# Sequence changes in a helical minibinder against an Actinomycetes cysteine hydrolase

The target is a cysteine hydrolase from Actinomycetes, and the binder is an 89-residue helical minibinder. The site is chemically mixed. Nonpolar patches around the target's I97, L76 and V77 lie among charged residues of both signs: R46, R59, R96 and R98 on one side of the ledger, D74, D90 and E92 on the other. Strand and loop backbone adds polar groups that need partners. A binder must therefore cover greasy surface while placing each charge near its opposite. All structures and binding effects described here were computed from models, and none has been tested by experiment.

Target sequence: MPGTALLEIDFQGWIVALVDDPAVVTRAERVRVAQRARGAHLFCLRYLDADGGERGDPRSAEARFIPALAPPADALVLSKSGRDAFDDPDLETNLRIRGVAHVVLTGLLTDHGVLHAARSAHRLGFEVTVIADACRSDTAANHDAGLRALTSLGAHVR

Starting binder sequence: GKKKEEEKKQSLKNFLLLIYELLTKRGKKPEDVSEKSIEEAIEDFKKENPEGYELVMKQYEKLKKEYGIPKLTKYAKDFFEEMWKKQNQ

Predicted starting complex, target first:
């Protein structure tokens, strides 16, 4: 699917441990398979603490990508220390280089990193789809609030 | 440390993937990968995407300094061959 990128937000050990529903990982795996089969570009995004420690070390069990969603060789991997993946201008540039006009978001947490990235992508002129079942938060209430905020900003929540 | 080394590996891999994409867009095959073909692909890309060109050139200059042209070119060729095998299996 030319013109589409799948952005997977923060499927890392310590962040997955925060959510009530670890089955989100299996659902995200299914979304990855489907999107790649349609030709979408895969971007695996991760949070690394600026101050170091386990959560700043990409090889640590805390900060590494969960093995089920380890980036394949043809995935672009970008790291961030802030709330919004688009704060690094390289993300937008790498999307534009590949002719992406549509971003599909999965990830953690629905009401934090996913919401921030969706808002920025929308502002930057990308069409935004969020796969609700492949996003999760620390509570169902926060997840539902995140989905409402995503809908309100103009993302297609599916 | 091991953390910095892993981040360097990932940065290199992201660049090699970009080079693979630029070369395949130009119809190149593994045997075509060279310093010359890489640089030609980057220069041709400038016409299509000037902002993307600036990103690619910044990364290329940094990596040339880090690894040297012969080694970087070998990494690009090896990565291209690995990706080529996967697509043709």
């Amino acid at each position: 699917m030319p013109g589409t990128a799948l952005l997977e937000i923060d499927f890392q050990g310590w962040i997955v441990a925060l959510v009530d529903d670890p089955a989100v990982v299996t659902r995200a795996e299914r979304v990855r398979v489907a999107q790649r089969a349609r030709g979408a570009h895969l971007f695996c995004l991760r949070y690394l603490d600026a101050d170091g420690g386990e959560r700043g070390d990409p090889r640590s069990a805390e900060a590494r990508f969960i093995p089920a969603l380890a980036p394949p060789a043809d995935a672009l991997v970008l790291s961030k220390s802030g709330r919004d993946a688009f704060d690094d201008p390289d993300l937008e540039t790498n999307l534009r280089i590949r002719g992406v006009a549509h971003v599909v978001l999965t990830g953690l947490l629905t009401d934090h990193g996913v919401l921030h990235a969706a808002r920025s992508a929308h502002r930057l002129g990308f069409e935004v789809t969020v796969i609700a079942d492949a996003c999760r938060s620390d509570t169902a209430a926060n997840h539902d609030a995140g989905l409402r905020a995503l809908t309100s900003l103009g993302a297609h929540v599916r | 440390g091991k953390k910095k080394e892993e981040e360097k590996k990932q940065s290199l891999k992201n660049f090699l993937l970009l080079i693979y994409e630029l070369l395949t867009k130009r119809g190149k095959k593994p045997e075509d990968v060279s310093e010359k073909s890489i640089e030609e692909a980057i220069e041709d890309f400038k016409k299509e995407n000037p902002e993307g060109y600036e990103l690619v050139m910044k990364q290329y200059e940094k990596l040339k300094k880090e690894y040297g042209i012969p080694k970087l070119t070998k990494y690009a060729k090896d990565f291209f061959e690995e990706m080529w095998k996967k697509q043709n299996q």

In the starting model, helix 1 of the binder crossed most of the site, while helices 2, 3 and 4 added contacts at I97, T93 and the A73–D74 loop. Each round below was compared with the working design, meaning the best design up to that point.

## 1. Q10→M and E21→Y

Both positions are on helix 1. Q10 packed against the target's V77, and E21 formed a salt bridge with the target's R98. According to the prediction, the double variant bound the target much worse than the working design, which stayed as it was. M10 still packed on V77. Y21 packed on H41 and R98 and hydrogen-bonded to H41, but tyrosine carries no negative charge to pair with R98. Losing that pairing is a plausible cause, though the two changes were not separated.

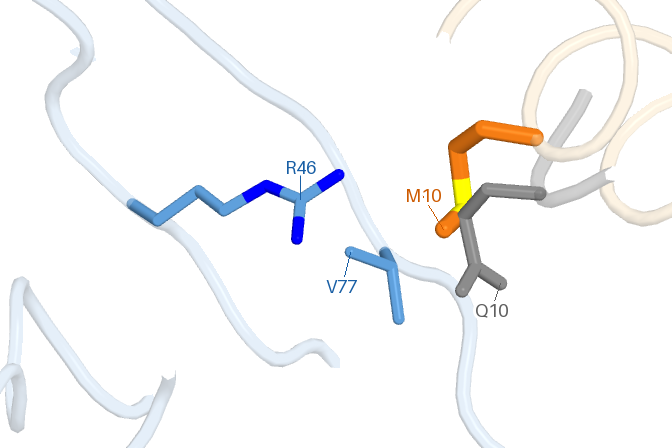
Close-up of Q10→M, with the old side chain gray, the new one orange, and the target's R46 and V77 blue. Throughout, dashed lines are the polar contacts of just the one model drawn; a bond that most other predictions lack is treated as absent in the text.

## 2. K3→R, L18→G and F45→Y

K3, on helix 1, packed on the target's G56 and P58. L18, farther along the helix, only grazed I97 and R98, and F45 on helix 2 packed on I97. The modelled interface score for this triple change was likely much worse than that of the working design, so none of it was kept. R3 gained a hydrogen bond to the backbone of D49, and Y45 still packed on I97, but the salt bridge from E21 to R98 disappeared. Glycine removes a side chain and tends to loosen a helix, which may have contributed.

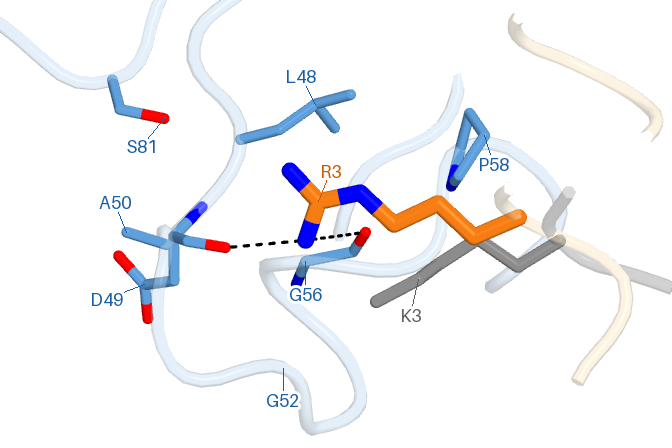
Close-up of K3→R with the target's L48, D49, A50, G52, G56, P58 and S81.

## 3. L18→Y and T24→S

L18 was again the residue with only marginal contact to I97 and R98. T24, near the end of helix 1, had no steady contact with the target. With these two changes made, the binder was expected to bind the target better, and both were carried into the working design. Y18 now packed on I97, and the binder's N49, in a loop, gained a hydrogen bond to the backbone of R96. Tyrosine's larger aromatic surface probably suits the nonpolar I97; S24 still touched nothing.

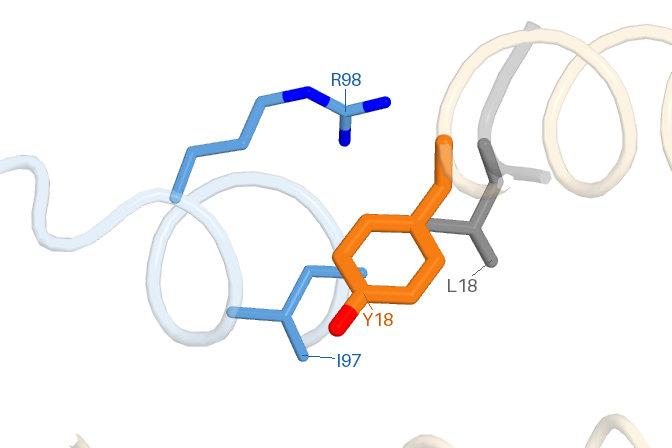
Close-up of L18→Y with the target's I97 and R98.

## 4. K2→E and Y18→L

K2, at the start of helix 1, sat near the target's R59, a like charge. Y18 packed on I97. The pair was evaluated for its computed effect on binding, and the call was unfavorable; the working design kept K2 and Y18. E2 did form a salt bridge with R59, but it also lay near D57, another acid. L18 kept some packing on I97, while K3 lost a hydrogen bond to S81 and E6 lost a salt bridge with R46. The gain at R59 may have been offset by these losses.

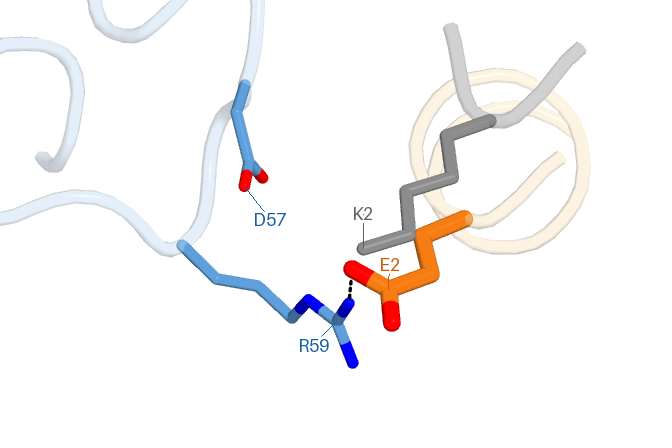
Close-up of K2→E with the target's D57 and R59.

## 5. F45→L and Q59→M

F45, on helix 2, packed on I97. Q59, on helix 3, made slight contact with D90, T93, N94 and I97. With the working design as the baseline, this pair was predicted to raise affinity for the target, and both changes were carried forward. The contacts do not clearly explain why: L45 no longer touched the target steadily, and M59 still made only light contact. Elsewhere, Y18 also packed on R98 and Q10 hydrogen-bonded to the backbone of V77, while E6 lost its salt bridge with R46.

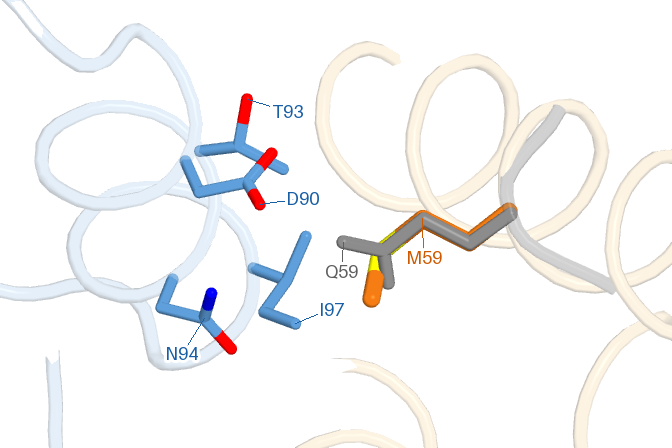
Close-up of Q59→M with the target's D90, T93, N94 and I97.

## 6. K3→R and E21→L

In the updated working design, K3 hydrogen-bonded to S81 and E21 held its salt bridge with R98. According to the prediction, the variant with both changes bound the target worse than the working design, and neither was kept. R3 retained the bond to S81, added one to the backbone of D49 and packed on L48. L21 had only faint contact with R98. An uncharged leucine cannot replace the acid's attraction to arginine, which is a likely reason for the loss.

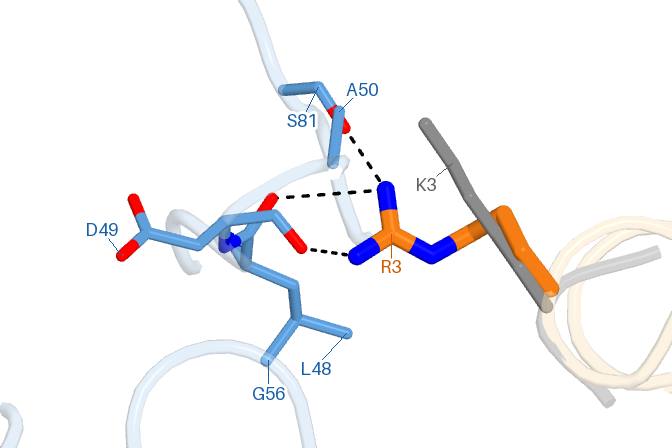
Close-up of K3→R with the target's L48, D49, A50, G56 and S81.

## 7. E6→F and N49→E

E6, on helix 1, packed on P58. N49, in the loop before helix 3, hydrogen-bonded to the backbone of R96 and I97. The predicted interface score for the pair was likely worse than that of the working design, which was left unchanged. F6 packed on both L48 and P58, but E49 had no steady contact with the target. The lost backbone hydrogen bonds may have outweighed the extra nonpolar packing.

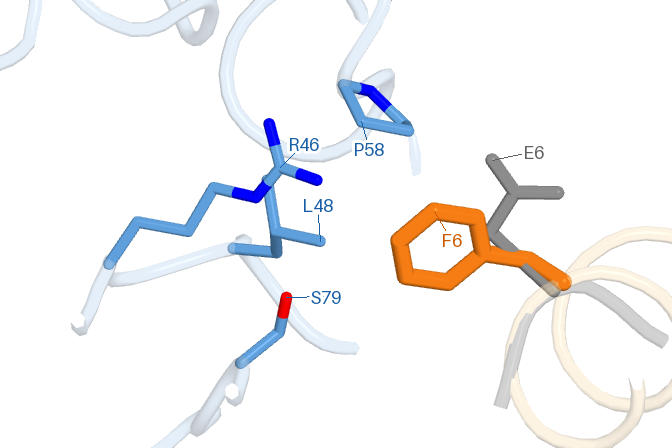
Close-up of E6→F with the target's R46, L48, P58 and S79.

## 8. Q10→E and L55→E

Q10 packed on V77 and hydrogen-bonded to its backbone. L55, on helix 3, packed on T93, R96 and I97. With this pair in place, the binder was expected to bind the target about equally well, so the working design did not change. E10 formed a salt bridge with R46 and hydrogen bonds with S79, while E55 kept only its packing on T93. New polar contacts at one position may have balanced lost nonpolar contact at the other.

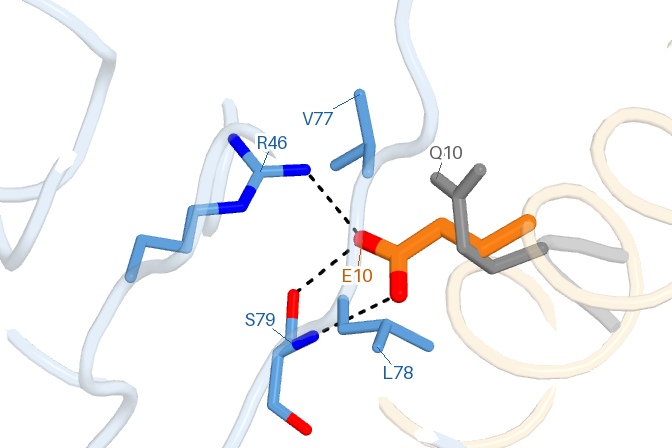
Close-up of Q10→E with the target's R46, V77, L78 and S79.

## 9. N14→E, L17→A and L55→D

N14, mid-helix 1, packed on L76 and hydrogen-bonded to the backbone of V77. L17 packed on D74, A75 and L76, and L55 was the helix 3 residue resting on T93, R96 and I97. The triple was evaluated for its modelled effect on binding, and the call was strongly unfavorable, so all three residues were retained. The model gave no trustworthy placement for the variant, so its contacts cannot be read. Trimming nonpolar bulk while adding two acids could plausibly weaken this surface.

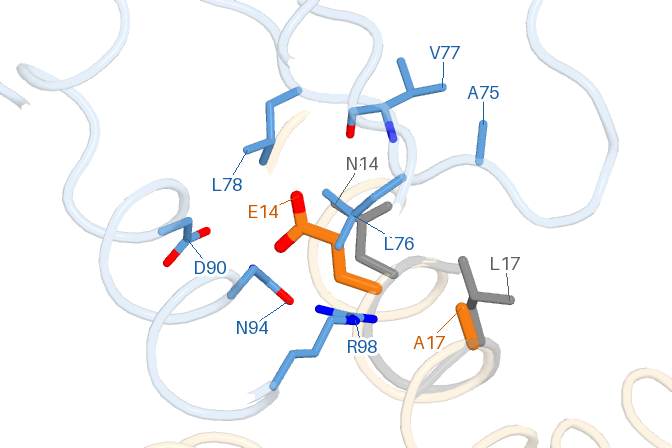
Close-up of L17→A and N14→E, with the variant laid onto the earlier design's pose and the target's A75, L76, V77, L78, D90, N94 and R98.

## 10. Y18→F, N49→Y and V56→M

Y18 packed on I97 and R98, N49 hydrogen-bonded to the backbone of R96 and I97, and V56 on helix 3 packed on I97. With the working design as the baseline, this triple was predicted to lower affinity sharply, and it was not adopted. F18 kept the packing of Y18. Y49 packed on I97 but lost the backbone hydrogen bonds, and M56 had no steady contact. Those losses fit the outcome, although no single change can be blamed.

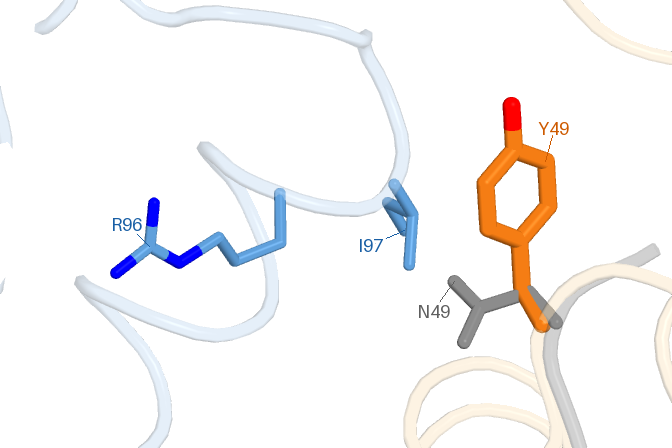
Close-up of N49→Y, with the old binder laid onto the new pose and the target's R96 and I97.

## 11. K2→E and K13→Q

Both lysines are on helix 1, and neither had steady contact with the target in the working design. According to the prediction, the variant bound the target no differently from the working design, which was kept. E2 and Q13 also made no steady contact, in keeping with a neutral result. Nearby, Q10 exchanged its hydrogen bond to the backbone of V77 for one to that of S79, and K3 lost its bond to S81.

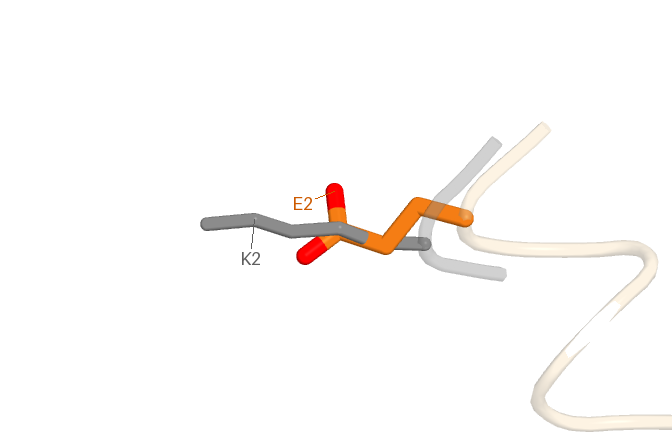
Close-up of K2→E, where no target residue is close enough to be drawn.

## 12. E21→Q, N49→D and L55→Y

These three binder residues held, respectively, the salt bridge with R98, the hydrogen bonds to the backbone of R96 and I97, and the packing on T93, R96 and I97. The computed interface score for the triple was likely much worse than that of the working design, and nothing was carried forward. No reliable arrangement emerged for the variant, so its new contacts are unknown. Glutamine is neutral and cannot form E21's salt bridge, which may be part of the cause.

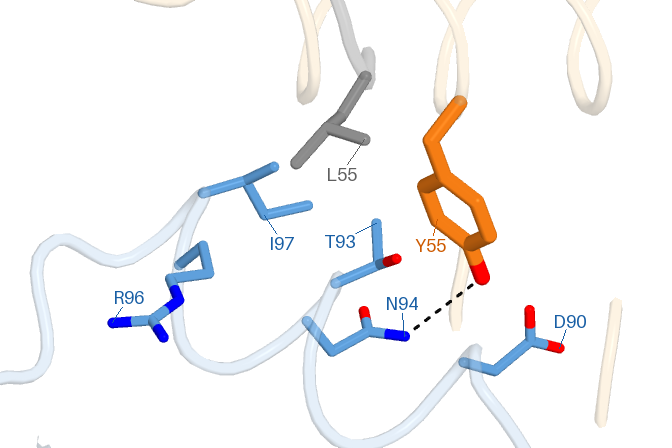
Close-up of L55→Y with the target's D90, T93, N94, R96 and I97.

## 13. V56→A, M83→L and Q87→N

V56 packed on I97. M83, on helix 4, packed on A73 and D74, while Q87 on the same helix had no steady contact. With these changes, the binder was expected to bind the target about equally well, and the working design stayed in place. A56 only lightly touched I97, L83 kept the packing of M83, and N87 remained without contact. Leucine and methionine are both nonpolar and similar in size, which probably explains the preserved loop contact.

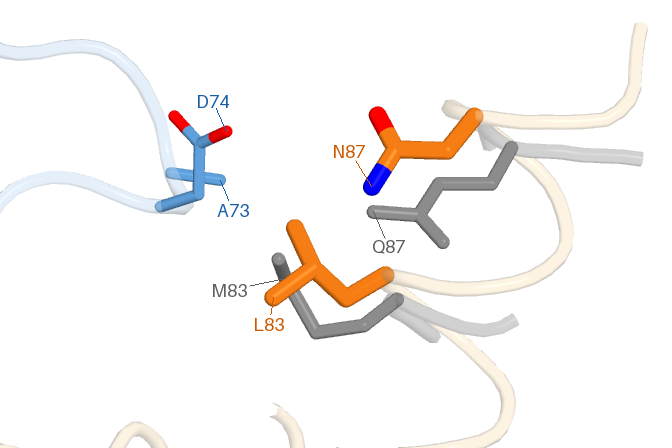
Close-up of M83→L and Q87→N with the target's A73 and D74.

## 14. K3→R, S11→K and V56→A

K3 hydrogen-bonded to S81, S11 on helix 1 came only slightly near D90, and V56 packed on I97. The triple was evaluated for its predicted effect on binding, and the call was favorable; all three changes entered the working design. R3 kept the bond to S81, added bonds to the backbone of L48 and D49, and packed on L48. K11 formed a salt bridge with D90, and A56 still packed on I97. Opposite charges at K11 and D90 offer a likely reason, but the changes were not tested apart.

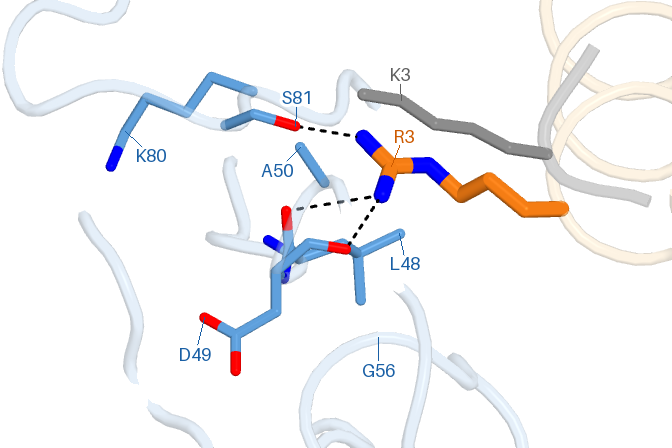
Close-up of K3→R with the target's L48, D49, A50, G56, K80 and S81.

## 15. K9→L, E40→K and F80→H

These residues, on helices 1, 2 and 4, had no steady contact with the target. With the working design as the baseline, the triple was predicted to keep affinity about level, and it was not adopted. The replacements made no steady contact either, which fits the small effect.

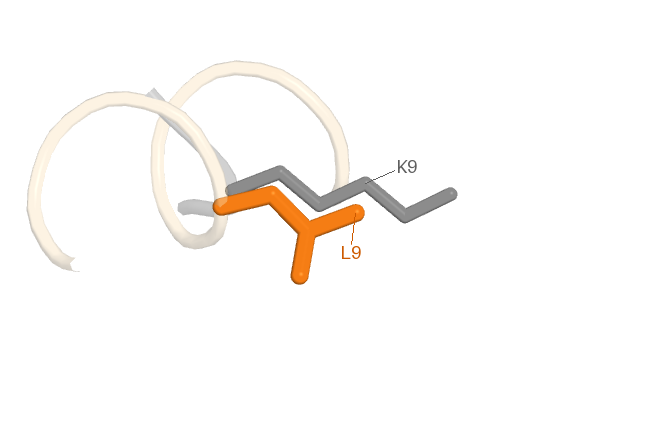
Close-up of K9→L, where no target residue is close enough to be drawn.

## 16. N14→L and A56→E

N14 packed on L76 and hydrogen-bonded to the backbone of V77, and A56 packed on I97. According to the prediction, the double variant bound the target much worse than the working design, so both original residues stayed. The binder settled in a different pose, with L14 against G13, A61 and E62, and E56 in a salt bridge with R64. Leucine cannot make N14's side-chain hydrogen bond, and glutamate puts charge where a small nonpolar residue had met I97; either may have helped to displace the binder.

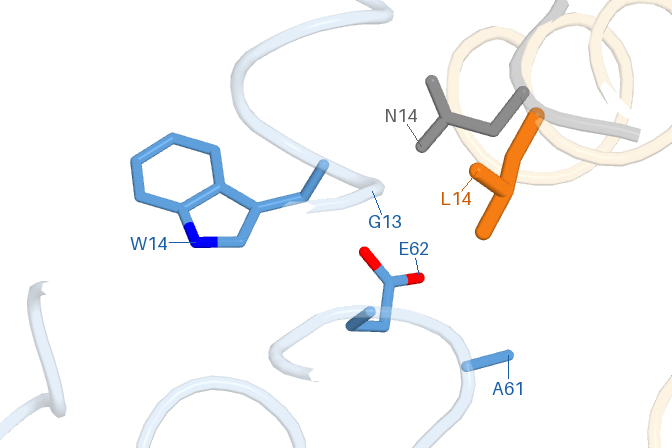
Close-up of N14→L, with the old binder laid onto the new pose and the target's G13, W14, A61 and E62.

## The final design

The best design overall was the one adopted in round 14. It carries K3→R, S11→K, L18→Y, T24→S, F45→L, V56→A and Q59→M, and it was predicted to bind much better than the start, with a confidently modelled interface.

Final binder sequence: GKRKEEEKKQKLKNFLLYIYELLSKRGKKPEDVSEKSIEEAIEDLKKENPEGYELAMKMYEKLKKEYGIPKLTKYAKDFFEEMWKKQNQ

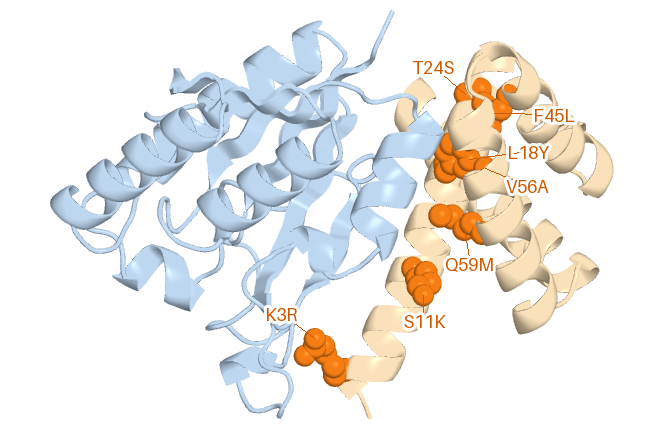
The whole final complex, with the target pale blue, the binder pale orange, and the side chains that differ from the start shown as orange spheres.

## What this target wants from a binder

The predictions favor a helix 1 that alternates nonpolar and charged contacts. Near the target's I97 and R98, position 18 did best as tyrosine, although every test there came with other changes. An acid at position 21 suits R98: tyrosine, leucine and glutamine all appeared in losing combinations. Position 11 favors a lysine facing D90, with the caution that it was tested only once and in company.

N14 and N49 are best kept as polar residues that hydrogen-bond to the target's backbone, at V77 and R96 respectively. Every replacement tried at either position belonged to a losing set. L17 supplies nonpolar cover near L76 and A75, and position 83 accepts methionine or leucine against the A73–D74 loop.

Some positions depend on context. Arginine at position 3 reaches the backbone around D49, yet it appeared in two losing sets before a winning one. At position 56, alanine was tolerated or better beside I97, while methionine and glutamate came with large losses. Position 55 is unresolved: glutamate was neutral in one pair, but aspartate and tyrosine fell in much weaker triples.

The main things to avoid are removing the acid that faces R98, giving up backbone hydrogen bonds for bulk or charge, and placing a charge against I97. Changes to residues that never touch the target are predicted to matter little.